The target was a putative glycosyl hydrolase from Bacillota.

Target sequence: MVTNRDCPPNTKAYVIKAGDTLYELAQQFDTTVPAIIGANPNLDPDNLQVDQKICIPLQERYPSCPEGNYYKIKTGDTLYEIAQRYNISVADLKEANQRVDPQNLKVGEIICIPLATPPVECPEDSITYEVKRGDTFYSIAREYEITVDQLREANPNINPNALLIGQILCIPQD

Starting minibinder sequence: SRLLDEFLEFLERRGERAMAQVLRYIYYGAERGEFDEREFRDFGRVMIERLEDEEDLEEFLEYYRRMYRLLRELSQ

All structures and changes in binding were predicted by computation, not measured.

With E39→D in the binder, the complex was predicted to be less stable than with the starting design. E39, in helix 3, had rested against target T32 and P34, which the shorter aspartate only grazed. The binder also shifted, and its M19 lost target P34, so looser packing around this proline may explain the decline. The starting design remained the baseline.

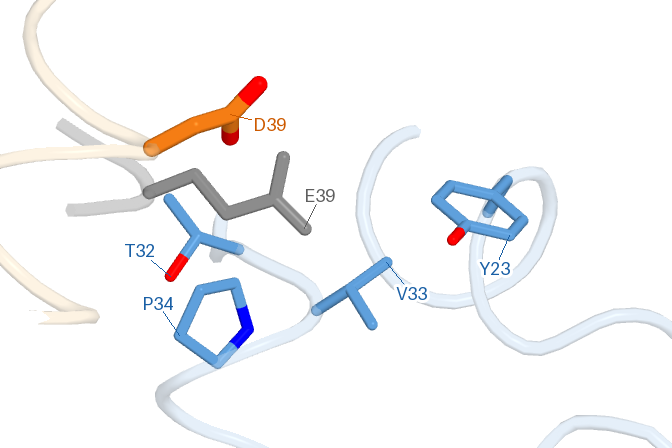
E39→D near target T32 and P34, with the old side chain in gray, the new one in orange and target residues in blue. The close-ups each come from a single predicted structure, whose polar contacts are dashed; the text counts only contacts that most of the models share.

With R69→N, the binder was expected to bind about as tightly as the baseline. Although the pose moved, neither side chain at this helix 4 position made lasting contact with the target. The swap was not kept.

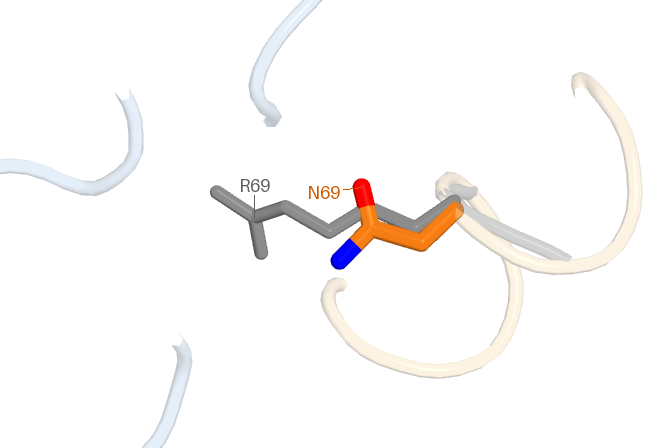
R69→N, with the old binder laid onto the new pose and no target residue near enough to draw.

Following R45→F/L61→Q, predicted affinity increased. In helix 3, R45 had only brushed target A35, whereas F45, in a shifted pose, settled against target Y62, P63, Y70 and I110, a largely nonpolar patch suited to an aromatic ring. In helix 4, Q61 hydrogen-bonded to the backbone of target G68, where leucine had found no steady partner. Binder R41 also gained a salt bridge to target E60. The variant did not separate the two swaps, and both entered the baseline.

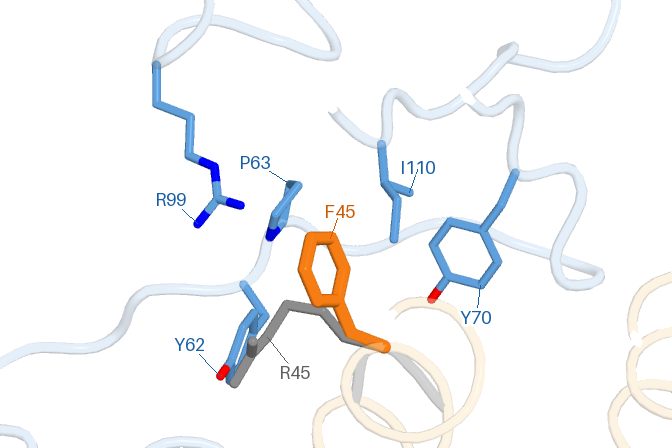
R45→F among target Y62, P63, Y70 and I110, with the old binder laid onto the new pose.

Within the binder, R17→N did not appreciably alter computed affinity. It removed a salt bridge between helix 2 and target D46, suggesting that this charge pair contributed little, as is common when water competes for both partners. The baseline retained R17.

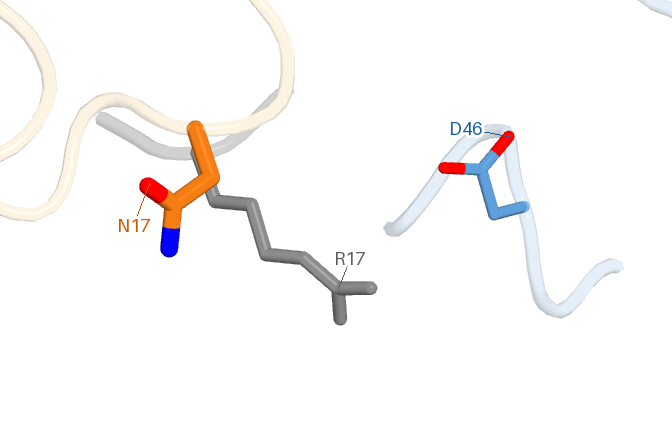
R17→N beside target D46.

Y25→Q/F43→D was predicted to weaken the interaction greatly. Y25 in helix 2 had lain against target Y23, and F43 in helix 3 against target P34. The variant could not be placed reliably, so its contacts were unknown. Losing both rings and putting a charge beside a nonpolar proline were plausible causes, but neither swap could be blamed individually, and both were discarded.

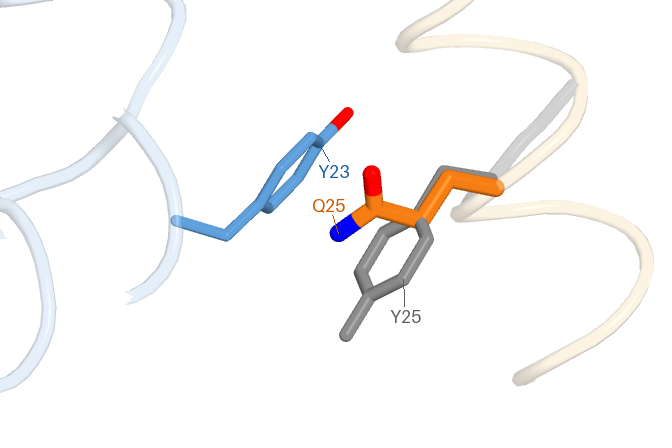
Y25→Q near target Y23, with the variant laid onto the earlier design's pose.

Once the binder acquired F45→K, the modelled complex was less stable. Lysine formed a salt bridge with target E60 and both touched target Y62 and hydrogen-bonded to its backbone, but gave up target P63, Y70 and I110. The polar contacts apparently did not repay the lost nonpolar packing, and F45 stayed.

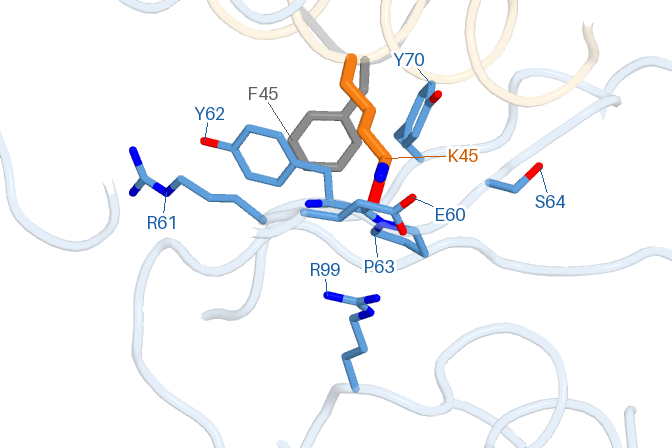
F45→K with target E60, Y62, P63 and Y70.

With I48→M, the binder was expected to bind more tightly. Methionine preserved the packing of this helix 3 position on target Y70 and I110, and its backbone gained a hydrogen bond to target K72. Binder Q61 and Y64 also closed onto target Y70, while F45 reached target C65. The benefit may have come from this wider settling of the interface. M48 joined the baseline.

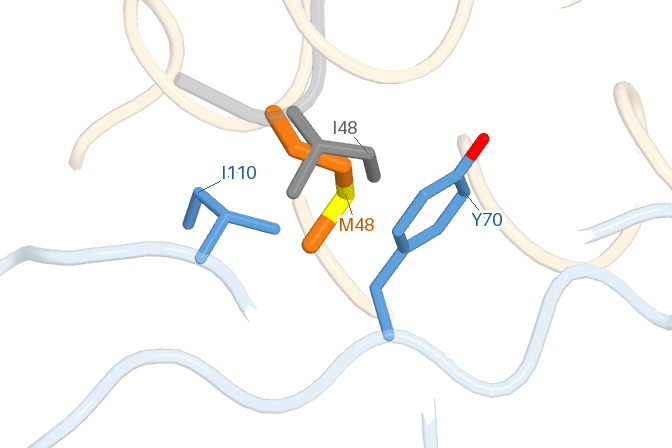
I48→M against target Y70 and I110.

Relative to that baseline, predicted affinity fell sharply after F45→R/Q61→L, which restored two starting residues. Arginine held on to target Y62 but lost P63, C65, Y70 and I110. Leucine, lacking a polar side chain, could not replace glutamine's hydrogen bonds to the backbone of target G68 and Y70. Either loss could have mattered, and the variant was dropped.

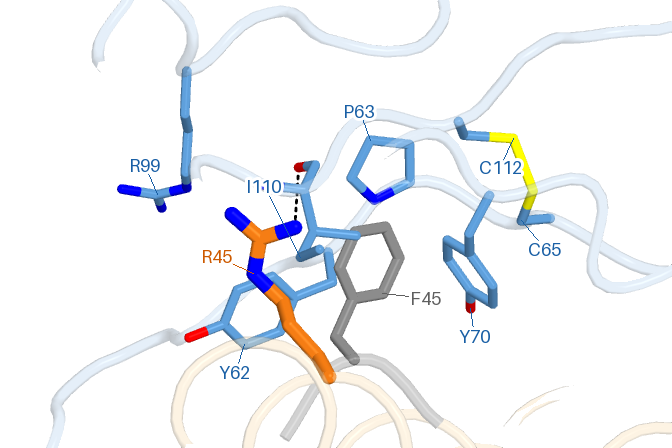
F45→R with target Y62, P63, C65, Y70 and I110.

The M48→W swap decreased the binder's computed affinity. Tryptophan still lay against target Y70 and I110, but the backbone hydrogen bond to target K72 disappeared, as did the contact of binder F45 with target C65. The bulky, rigid ring probably disturbed the surrounding fit, so M48 was retained.

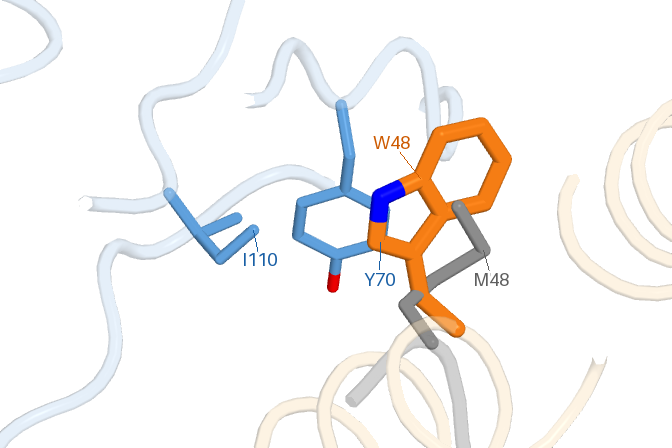
M48→W against target Y70 and I110.

E39→N/M48→V left the predicted interaction essentially unchanged. Asparagine kept target T32 but lost P34, while valine preserved both the packing on target Y70 and I110 and the backbone bond to target K72. A smaller aliphatic residue thus seemed tolerable at position 48, and shortening residue 39 was not always costly, although the swaps could have offset each other. Neither was adopted.

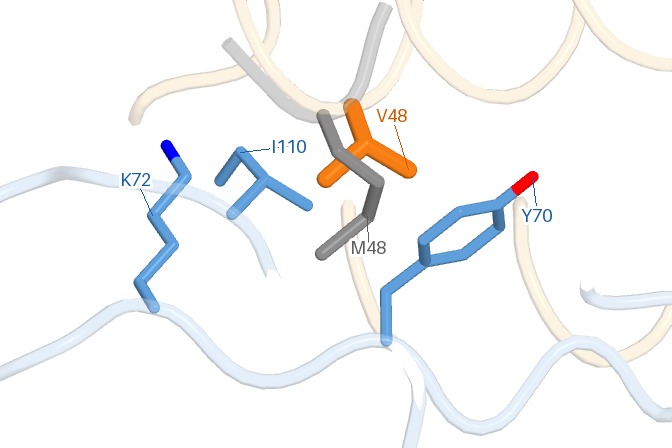
M48→V with target Y70, K72 and I110.

With V46→H/R65→V, the complex was predicted to be less stable. In helix 3, V46 had fitted against target P34, G38 and Y62, whereas the larger histidine met target I37 instead. In helix 4, R65 had hydrogen-bonded to target N69 and the backbone of E67 and G68; valine could only lean on target G68 and G166. Both changes were plausible liabilities, and the baseline stood.

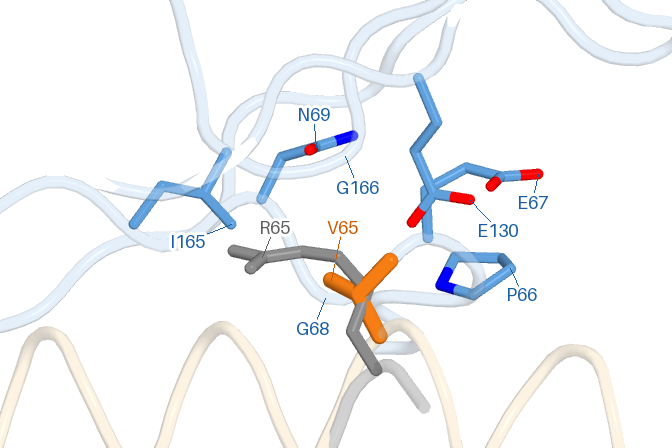
R65→V near target E67, G68, N69, I165 and G166.

Carrying F45→R/E59→R, the binder was expected to bind far less tightly. R45 kept target Y62 and made a backbone hydrogen bond to target Y70, but surrendered the rest of the ring's packing and brought a positive charge close to target R99. Residue 59, in helix 4, only skimmed target R133 before and after, making position 45 the likelier cause. Both swaps were rejected.

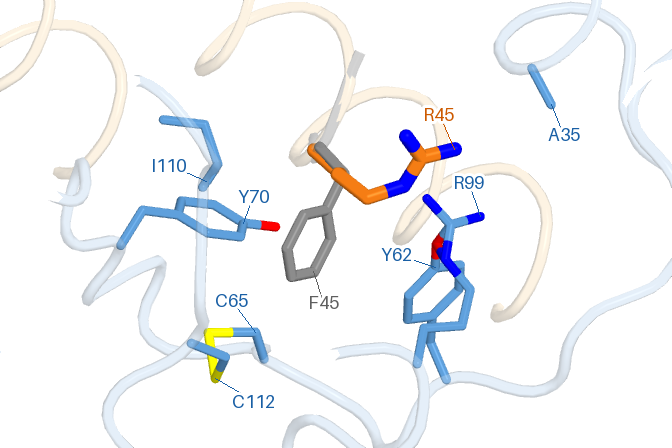
F45→R with target Y62, Y70, R99 and I110.

Following E39→R/D42→L, modelled affinity dropped steeply. Both helix 3 acids had sat against target T32 and P34, and D42 had also hydrogen-bonded to that threonine and touched target Y62. No dependable pose emerged for the variant. Leucine's side chain cannot form such a bond, but its effect could not be separated from the charge reversal at position 39. The baseline was unchanged.

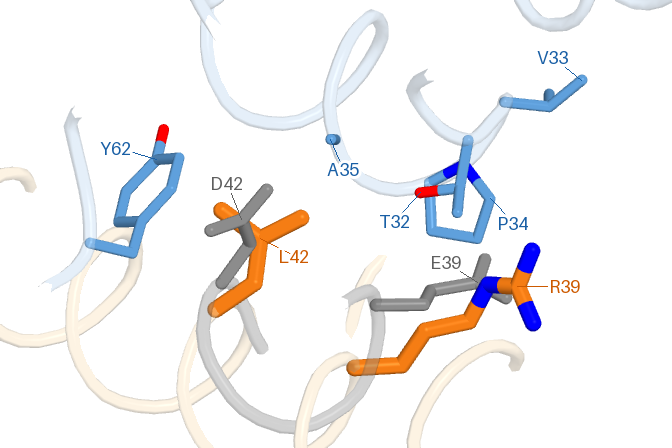
E39→R/D42→L near target T32, P34 and Y62.

Within the binder, E39→M/F45→I increased predicted affinity. Methionine kept target T32 and P34 and also reached target Y23, a good match for a flexible nonpolar chain. Isoleucine covered less than phenylalanine but held target Y70 and I110, which suggested that these were the important part of the patch. Elsewhere, binder E49 gained a salt bridge to target R61 and a backbone hydrogen bond to target K72. The swaps entered the baseline together, their separate contributions unresolved.

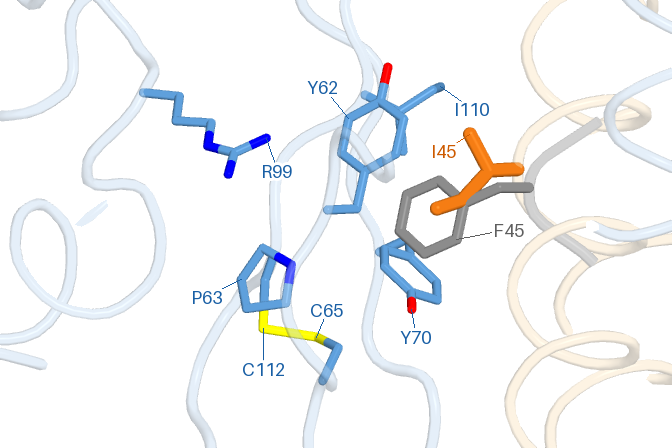
F45→I among target Y62, P63, Y70 and I110.

Q21→S/Y64→A weakened the computed interaction. In helix 2, Q21 had hydrogen-bonded to target D46, whereas the shorter serine merely grazed target Y23. In helix 4, alanine lost the tyrosine's packing on target G68 and Y70. Both replacements appeared too small to reach the former partners, and neither was kept.

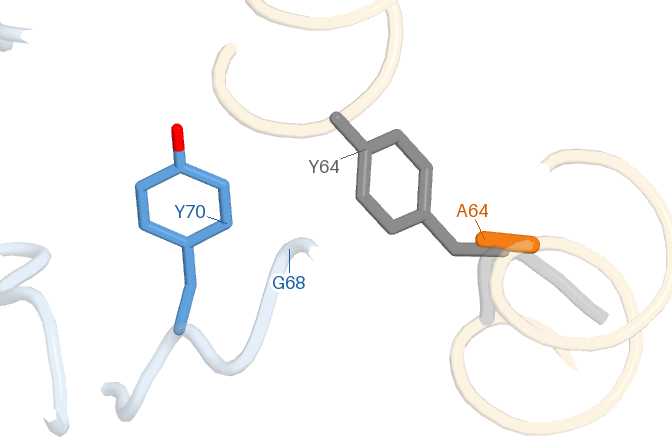
Y64→A beside target G68 and Y70.

Given M39→Q/R65→A, the complex was expected to be less stable. The more polar glutamine stayed on target T32 and P34 but lost Y23. Alanine gave up arginine's packing on target I165 and its hydrogen bond to that residue's backbone, and binder Q61 lost its bond to the backbone of target Y70. The cost could not be assigned to one swap, and the variant was set aside.

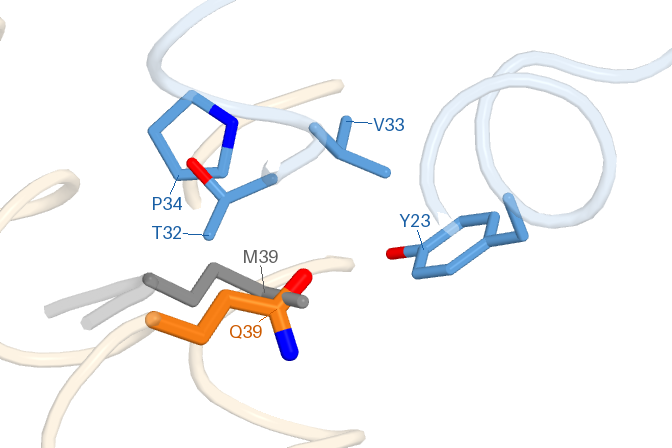
M39→Q with target Y23, T32 and P34.

The best design carried E39→M/R45→I/I48→M/L61→Q and was predicted to bind far better than the starting design, with a confidently modelled interface.

Final sequence: SRLLDEFLEFLERRGERAMAQVLRYIYYGAERGEFDERMFRDFGIVMMERLEDEEDLEEFQEYYRRMYRLLRELSQ

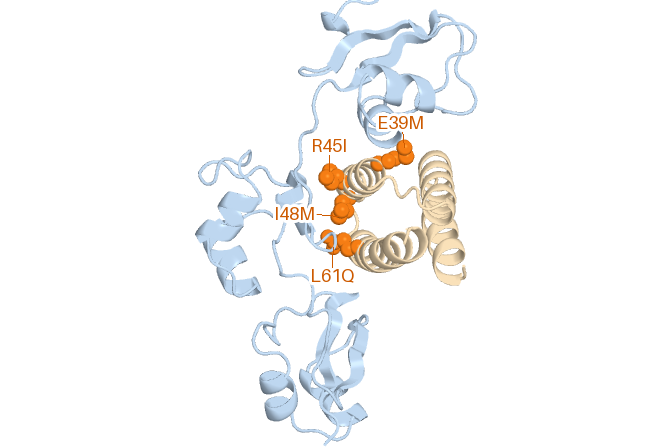
The whole final complex, with the target in pale blue, the binder in pale orange and side chains that differ from the start as orange spheres.

Overall, the predictions favored nonpolar side chains at binder positions 45 and 48, covering target Y70 and I110: isoleucine or phenylalanine at 45, and methionine or possibly valine at 48. Around target Y23, T32, P34 and G38, they favored binder Y25, M39, F43 and V46 for packing, with D42 as a hydrogen-bond partner. In helix 4, they favored Q61 and R65 for bonding to the target backbone and an aromatic Y64 against target Y70, while Q21 in helix 2 bonded to target D46. Most preferences outside positions 45 and 48 rested on paired swaps and were less certain. The changes to avoid were a positive charge at 45, tryptophan at 48, aspartate at 39, and paired swaps that stripped away the aromatic or hydrogen-bonding side chains at 21, 25, 42, 43, 61, 64 or 65.